# Mutating a minibinder against a YggU family protein

The target was a YggU family protein from Dothideomycetes.

Target sequence: MASTTAAIRFMIGKGTKQGQGSIHIACHVRPGGSSKREGITAVTAESIELCVAAQAKEGEANKAVRELIAEVLNVPKSNVEIAKGMKSRDKTVVVRSMPAAKDADEHVEKARNALQNAVAR

Starting minibinder: SPSAAELEAMIRRLLARERFLLKQYRHAFQRLRAAERSGASSSEIRRLRRESSRLQSMIIMIQKRIERLYDALAAQ

Co-folded model of the target and the binder:
């Protein structure tokens, strides 16, 4: 079903220091591809589609997802974590330490554009 | 119980309110930082902090409501 759910959202978290927020990215992950096919495969209204070569074992897929997102968004890997879906293909990836002094829409649009530009063709 | 269309309409209304509150939060936080840099009185800084904190709390509550509505929509 077509959804109004944004794949990328700016969030203010409980316990987060004033002036900081995060970007939450709904990802659908296809494991088991070759290393040549790793990357962002599509940006849709509902999710970011991505492919990683790692097998879904002992967190290898999660590590690959974190590294891919960090590289595409040009942020430290330590700022990227999997908040939901550790054992699922449908994962929520969180990019932390986003200054709230900047426009929330600007954070979202910058992330969306980076992901779209990284789409493998 | 609400229909999928009603859930979608509720979500759209809350997303619009969330966007408005996030803009207000950004401006409130910018005002607080400017007051701190200029050495404003302790009472003025406390007032601005309370305003920013109130907006933050409202945003957190709306974001939780949006999440629950998306969960309800996905369950249909």
């Amino acid at each position: 079903m077509a959804s109004t759910t944004a794949a990328i959202r700016f969030m203010i978290g409980k316990g987060t220091k004033q002036g900081q927020g995060s970007i939450h990215i709904a990802c659908h992950v296809r494991p088991g591809g070759s290393s040549k096919r790793e990357g962002i495969t599509a940006v849709t209204a509902e999710s970011i589609e991505l492919c990683v070569a790692a097998q879904a074992k002992e967190g290898e897929a999660n590590k690959a997802v974190r590294e891919l997102i960090a590289e595409v968004l040009n942020v430290p890997k330590s700022n990227v974590e999997i908040a939901k879906g550790m054992k699922s293909r449908d994962k929520t990836v969180v990019v932390r330490s986003m200054p709230a002094a900047k426009d929330a829409d600007e954070h979202v649009e910058k992330a969306r554009n980076a992901l779209q530009n990284a789409v493998a063709r | 119980s609400p229909s999928a269309a009603e859930l979608e309409a509720m979500i759209r209304r809350l997303l619009a309110r969330e966007r408005f509150l996030l803009k207000q939060y950004r401006h409130a936080f910018q005002r607080l930082r400017a007051a701190e840099r200029s050495g404003a009185s302790s009472s003025e800084i406390r007032r601005l902090r309370r305003e920013s904190s109130r907006l933050q709390s409202m945003i957190i509550m709306i974001q939780k409501r949006i999440e629950r509505l998306y969960d309800a929509l996905a369950a249909q």

All structures and binding effects here are computed predictions, not measurements, and they may be mistaken.

## Tyr25Phe and Gln30Asp

This pair of mutations in the binder's first helix was predicted to be deleterious. Tyr25 had rested against the target's Ile12 and Ala100 and hydrogen-bonded to its Gly19 backbone, while Gln30 had bonded to the target's Ala101 backbone. Phenylalanine lacks the hydroxyl, and aspartate cannot donate a hydrogen bond, so either loss could have mattered. The mutant could not be placed reliably on the target.

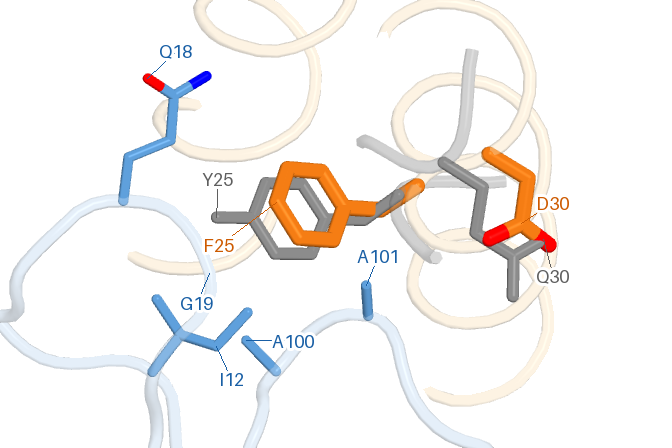
Tyr25Phe and Gln30Asp near target Ile12, Gly19, Ala100 and Ala101, with old side chains gray, new ones orange and target residues blue. The close-ups each come from a single predicted structure, whose polar contacts are dashed; some don't hold up in repeat predictions, and the text doesn't count them.

## Leu22Val and Lys64Tyr

The model made this mutant far less likely to bind than the starting design. Leu22, in the first helix, had lain against the target's Phe10, whereas Lys64, in the second, only grazed the target's Lys14. Valine may be too short to reach the phenyl ring, but without a dependable model of the complex, the tyrosine could not be excluded as a cause.

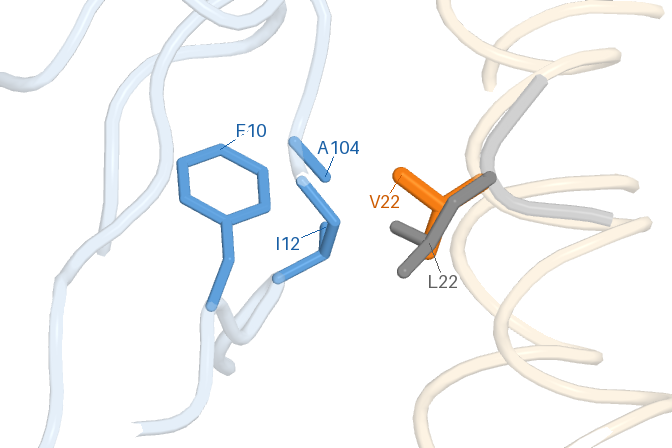
Leu22Val beside target Phe10, Ile12 and Ala104.

## Arg26Ala and Ile60Val

Shortening one side chain in each helix was predicted to be neutral. Arg26 had stretched along target residues Ala101 to Asp103, of which alanine reached only Ala101, and Val60 made lighter contact than isoleucine with target Ile12 and Gly13. Possibly in compensation, the binder's Lys23 formed salt bridges to target Asp103 and Asp105, and its Glu8 met target Thr4. The starting sequence remained the working design.

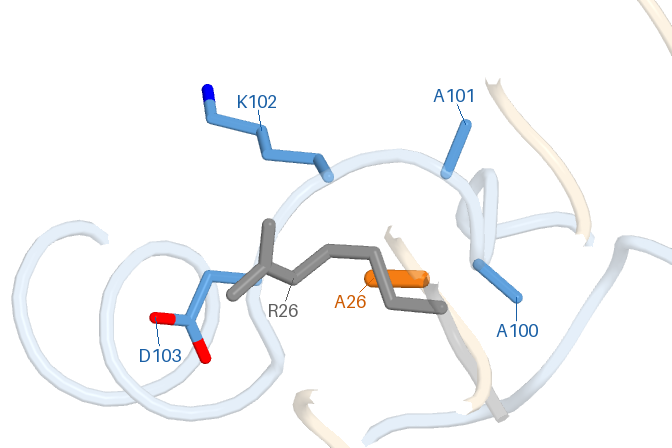
Arg26Ala alongside target residues Ala100 to Asp103.

## Ile11Leu and Glu67Ser

Together, these mutations were expected to enhance affinity, and both entered the working design. Position 11, in the first helix, went from brushing the target's Thr4 to having no consistent contact. In the second helix, Ser67 gave up glutamate's salt bridge with target Lys84 and only skimmed target Arg9 and Met11. The contacts did not explain the gain, although leucine's greater helix propensity might have contributed.

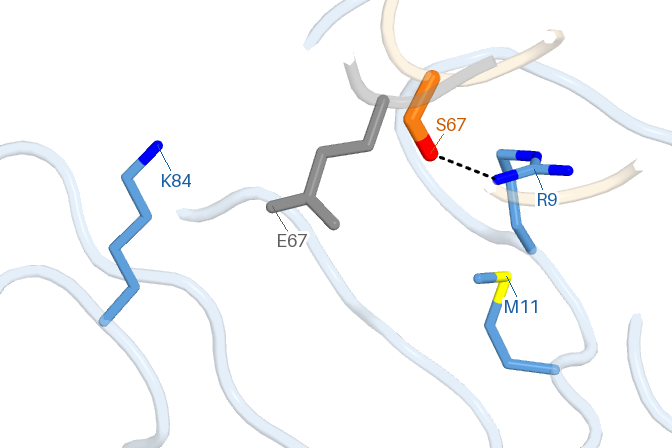
Glu67Ser with target Arg9, Met11 and Lys84.

## Arg26Ala and Ser52Ala

No change in affinity was expected from these two alanines, and neither was kept. Ala26 retained contact with the target's Ala101 but lost Lys102, while the binder's Leu22 picked up target Ala104. Position 52, in the second helix, lay at the fringe of target Gln18 as either residue, suggesting that the serine hydroxyl contributed little.

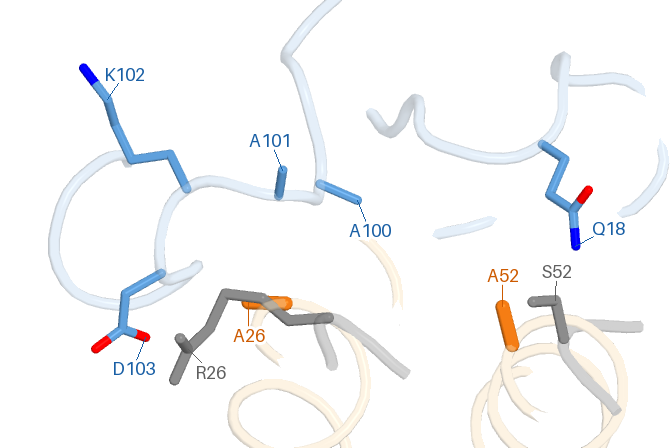
Arg26Ala and Ser52Ala with target Gln18 and Ala100 to Asp103.

## Gln30Arg and Gln56Arg

The double arginine mutant was predicted to be beneficial and became the working design. Arg30 preserved the hydrogen bond to the target's Ala101 backbone. In the second helix, Arg56 lay against target Ile12 as glutamine had, but exchanged a bond to the Gly13 backbone for bonds to the backbone and side chain of Thr16. Arginine's long stem and hydrogen-bonding tip plausibly suit this target loop, though the share of each mutation was not separated.

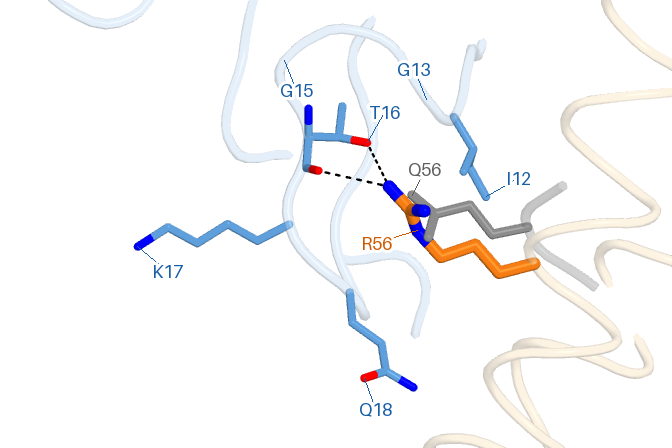
Gln56Arg at the target loop containing Ile12, Gly13 and Thr16.

## Arg19Met and Gln76Asn

These mutations were expected to reduce affinity and were dropped. Arg19, in the first helix, had formed a salt bridge with the target's Asp105, which uncharged methionine merely brushed. The binder's last residue stayed clear of the target as either glutamine or asparagine, making the lost charge pair the likelier cause.

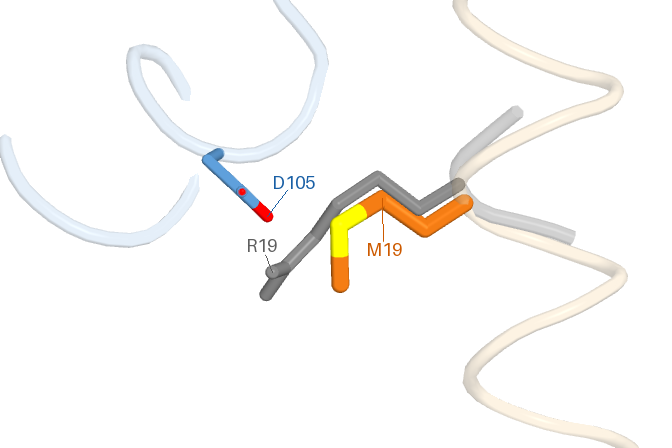
Arg19Met opposite target Asp105.

## Arg19Lys and Phe29Asn

This combination was predicted to be strongly deleterious. Lys19 maintained the salt bridge to target Asp105, so suspicion fell mainly on position 29, further along the first helix. Phenylalanine had covered the target's Gln18 and Gly19, whereas the small, polar asparagine made only glancing contact with Gly19 and Ala100. The binder's Ile60 also lost contact with target Gly13.

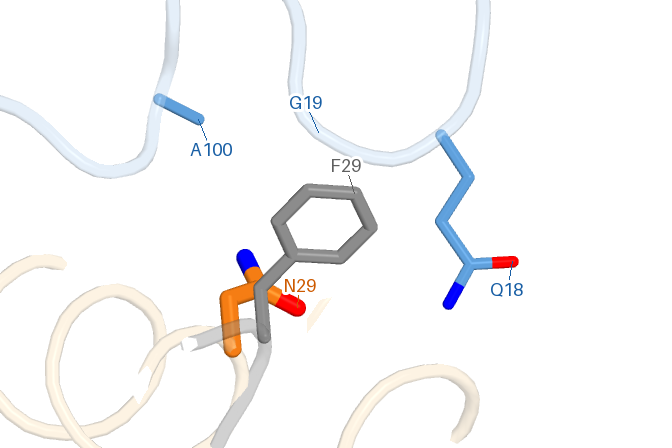
Phe29Asn near target Gln18, Gly19 and Ala100.

## Tyr25Leu

By the model, Tyr25Leu made the binder less likely to bind. Tyrosine had spanned the target's Ile12, Gly19 and Ala100 while hydrogen-bonding to the Gly19 backbone, and leucine kept only Ile12. The binder's Ser53 also lost its bond to target Gln18. New contacts from binder Phe29 to target Ala100 and from Arg56 to the target's Gln20 backbone did not make up the difference. Taken with the earlier phenylalanine mutant, this suggested a role for the hydroxyl as well as the ring.

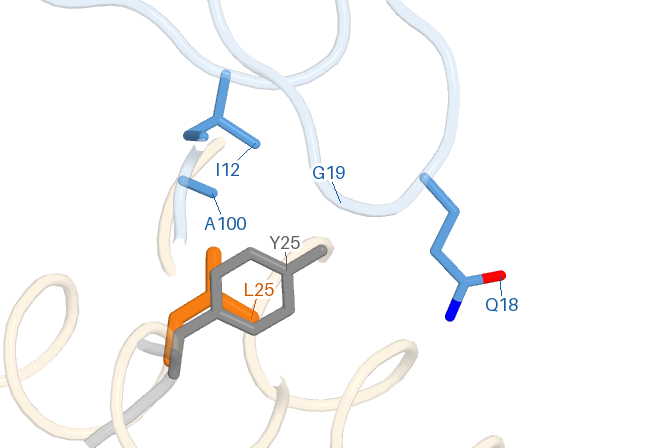
Tyr25Leu among target Ile12, Gln18, Gly19 and Ala100.

## Tyr70Met

A reduction in affinity was expected for Tyr70Met, late in the second helix. The broad ring had lain against the target's Thr4, Thr5 and Arg9, and the slimmer methionine lost Thr4. Elsewhere, binder Ile60 lost target Gly13, and binder Lys64 came close to the like-charged target Lys14. Reduced coverage and some charge repulsion may both have counted against it.

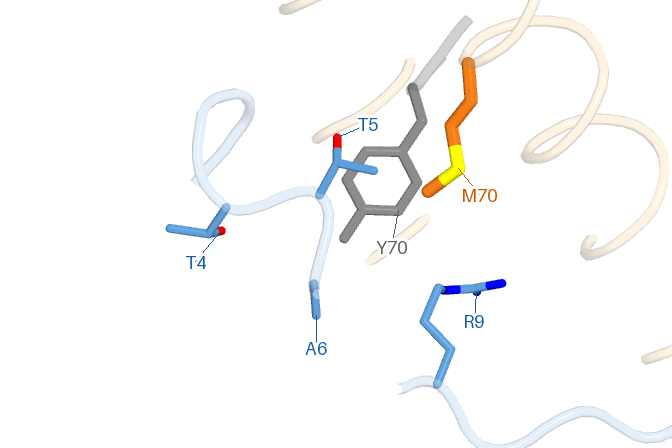
Tyr70Met beside target Thr4, Thr5 and Arg9.

## Arg56Tyr

Arg56Tyr was expected to reduce affinity sharply. The ring contacted target Ile12 and Gln18 but did not reproduce arginine's hydrogen bonds to Thr16. Nearby, the binder's Ile60 came off target Ile12, and Gln63 lost its bond to the target's Phe10 backbone. A rigid aromatic group seemed a poor substitute for a flexible hydrogen-bond donor here, and it may have unsettled the neighboring residues.

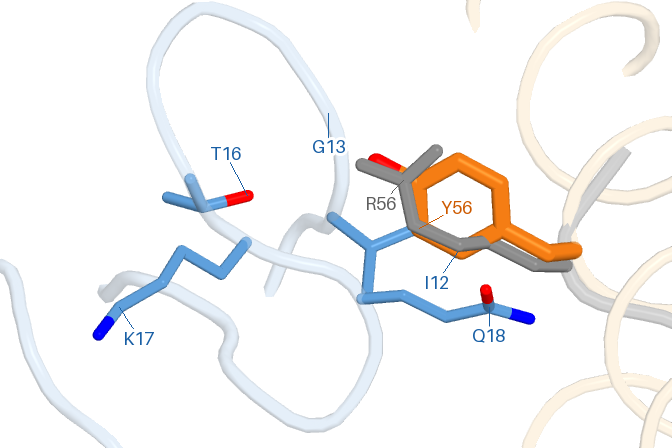
Arg56Tyr with target Ile12, Thr16 and Gln18.

## Phe29Ile

Phe29Ile was predicted to be strongly beneficial and joined the working design. Isoleucine kept the contact with target Gly19 and traded Gln18 for Ala101. The backbone of binder Arg49 gained a hydrogen bond to target Gln18, although Ile60 lost target Gly13. A compact hydrophobic side chain probably fitted better between the two target loops, perhaps leaving Gln18 free to settle against the binder's second helix.

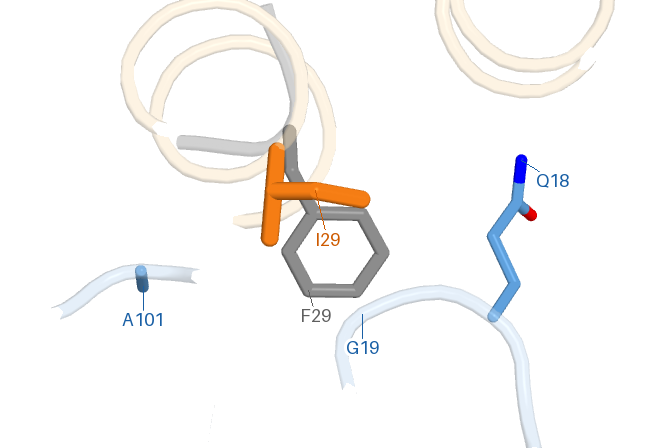
Phe29Ile among target Gln18, Gly19 and Ala101.

## Arg56Leu and Leu73Met

The model rated this mutant much less likely to bind. Leu56 still touched the target's Ile12, but its nonpolar side chain could not replace arginine's hydrogen bonds to Gly13 and Thr16. Near the end of the second helix, Met73 lost leucine's contact with target Thr4. Binder Ile60 also left target Ile12, while Tyr25 gained contact with target Gly19. The resemblance to Arg56Tyr pointed toward position 56, without clearing Met73.

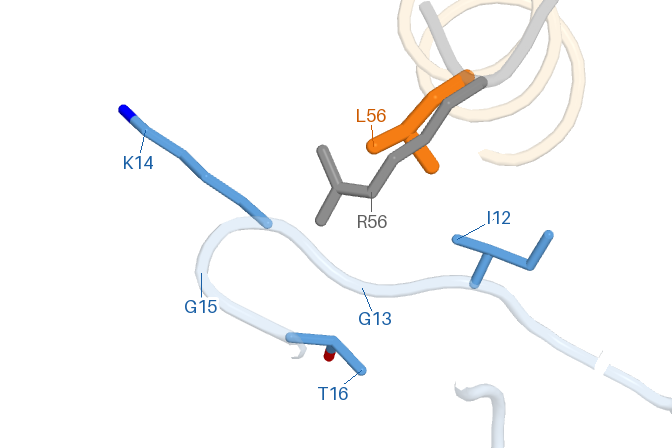
Arg56Leu along target residues Ile12 to Thr16.

## Ile59Val

This small trim in the second helix was predicted to be neutral and was not adopted. Valine rested against the target's Ile12 just as isoleucine had. Both are branched and hydrophobic, and the extra carbon apparently added little.

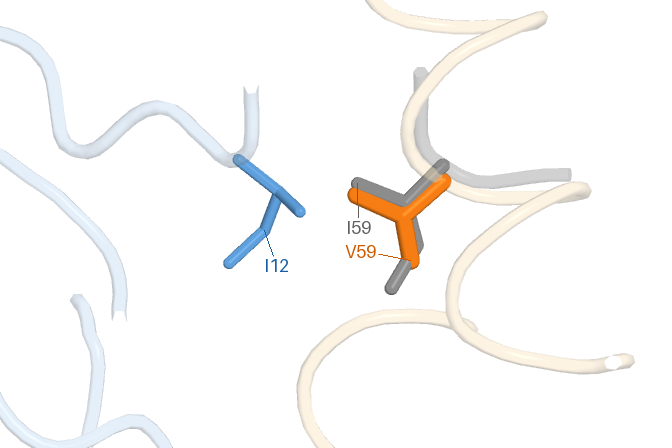
Ile59Val next to target Ile12.

## Arg33Lys and Arg49Ser

Replacing these arginines was expected to leave affinity about the same, so the working design stood. Arg33, in the first helix, had only skirted target Gln18 and Gly19, and lysine made no lasting contact. Ser49 lost the bond that the Arg49 backbone had made to target Gln18, but the binder's Ser53 backbone formed one instead, and Ile29 also touched Gln18. That target residue seemed able to switch partners at little cost.

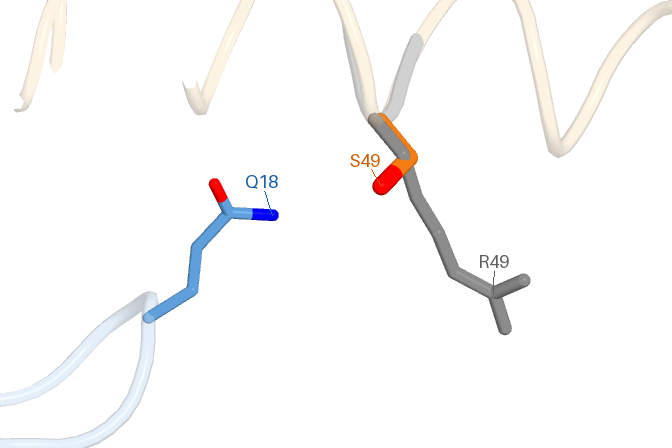
Arg49Ser next to target Gln18.

## Ile29Tyr and Ala74Tyr

Introducing these two tyrosines was predicted to be highly deleterious. Tyr29 returned to the contacts phenylalanine had made, with target Gln18 and Gly19, and gave up Ala101. Binder Arg30 also lost its packing against target Ala101, and both Tyr70 and Leu73 came away from target Thr4. Position 74, in the second helix, had no regular target contact before or after. The result fitted a dislike of large rings at position 29, though Tyr74 may have acted indirectly.

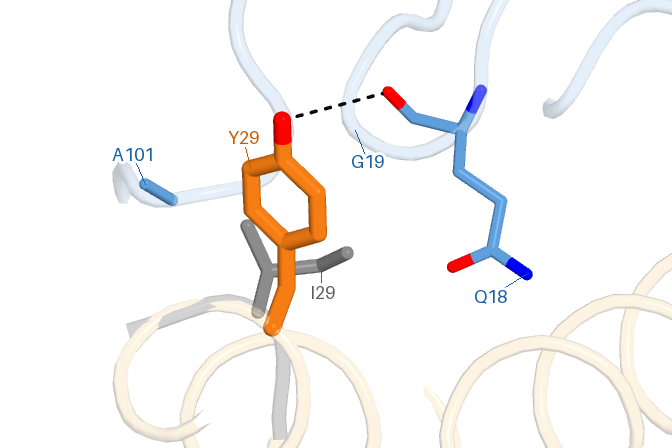
Ile29Tyr with target Gln18, Gly19 and Ala101.

## Arg26Ala

On its own, Arg26Ala was predicted to be neutral and was left out. Arginine had run along target Ala101 to Asp103 and formed a salt bridge with Asp103, while alanine touched only Ala101. Other basic binder residues appeared to compensate, with Arg30 pairing with target Asp103, and Arg19 and Lys23 with Asp105. The binder's Arg49 bond to target Gln18 and its Leu73 contact with Thr4 disappeared without a net predicted penalty.

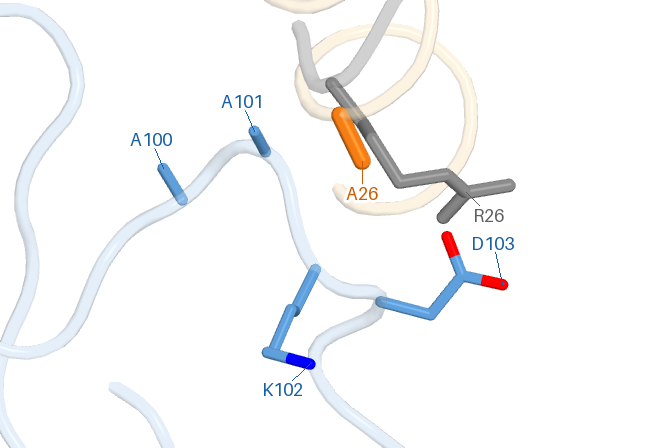
Arg26Ala facing target Ala101, Lys102 and Asp103.

## Leu22Ala and Leu32Met

A large drop in affinity was expected from these first-helix mutations. Leu22 had lain against the target's Phe10, whereas Leu32 had been only marginally in contact with target Gln18. The model found no trustworthy binding arrangement, just as when Leu22 was shortened to valine. Both mutants carried a second mutation, but together they suggested that Phe10 needs a sizeable hydrophobic partner.

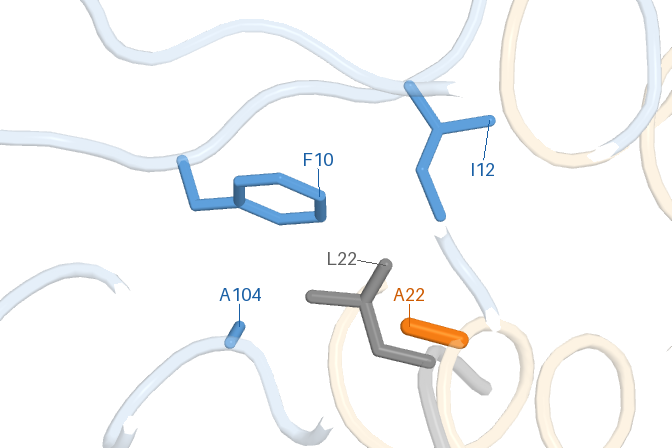
Leu22Ala beside target Phe10, Ile12 and Ala104.

## Ile60Val

By the model, Ile60Val was neither more nor less likely to bind, and it was not carried forward. Valine maintained the contact with target Ile12, although binder Leu73 lost target Thr4. As at position 59, a slightly smaller branched side chain seemed sufficient.

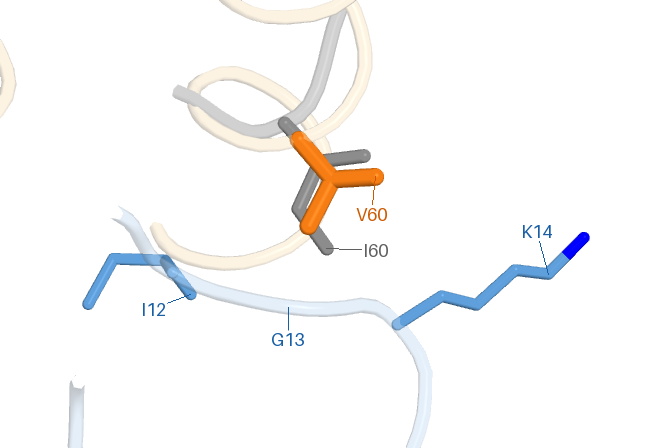
Ile60Val near target Ile12, Gly13 and Lys14.

## The final design and what the target favors

The best design carried Ile11Leu, Phe29Ile, Gln30Arg, Gln56Arg and Glu67Ser. It had a confidently modelled interface and was predicted to be far more likely to bind than the starting design.

Final sequence: SPSAAELEAMLRRLLARERFLLKQYRHAIRRLRAAERSGASSSEIRRLRRESSRLRSMIIMIQKRISRLYDALAAQ

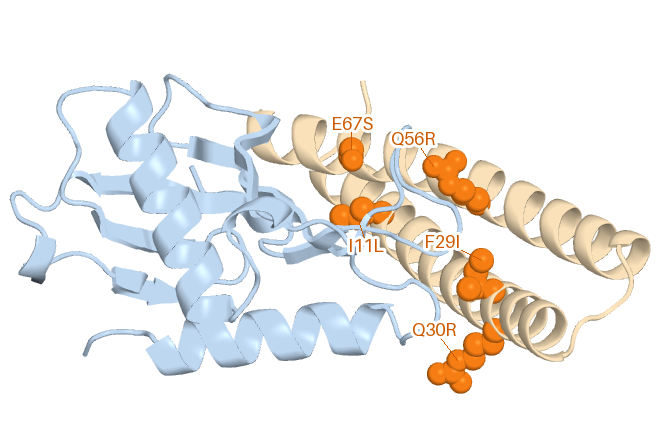
The whole final complex, with the target pale blue, the binder pale orange and side chains that differ from the start as orange spheres.

The predictions favored hydrophobic cover for the target's Phe10 and Ile12, combined with hydrogen bonds to the loop that follows them. In the binder's first helix, that meant leucine at 22 against Phe10, tyrosine at 25 to cover Ile12 and bond to Gly19, and isoleucine at 29 between Gly19 and Ala101. In the second helix, they favored arginine at 56 to reach Gly13 and Thr16, isoleucine or valine at 59 and 60 against Ile12, and tyrosine at 70 across Thr4, Thr5 and Arg9. The binder's Glu18, Ser53 and Gln63 supplied polar contacts to target Arg9, Gln18 and the Phe10 and Ile12 backbone, respectively, but were never mutated.

Positive charge near the target's Asp103 and Asp105 appeared useful, though it could come from several binder positions, and Arg26 was dispensable. So was Glu67's salt bridge to target Lys84. The predictions argued against shortening Leu22, removing the hydroxyl or ring of Tyr25, placing an aromatic or small polar residue at 29, putting leucine or tyrosine at 56, and slimming Tyr70 to methionine. The warnings about Leu22, the Tyr25 hydroxyl, Asn29 and Leu56 were less certain, because they rested on double mutants.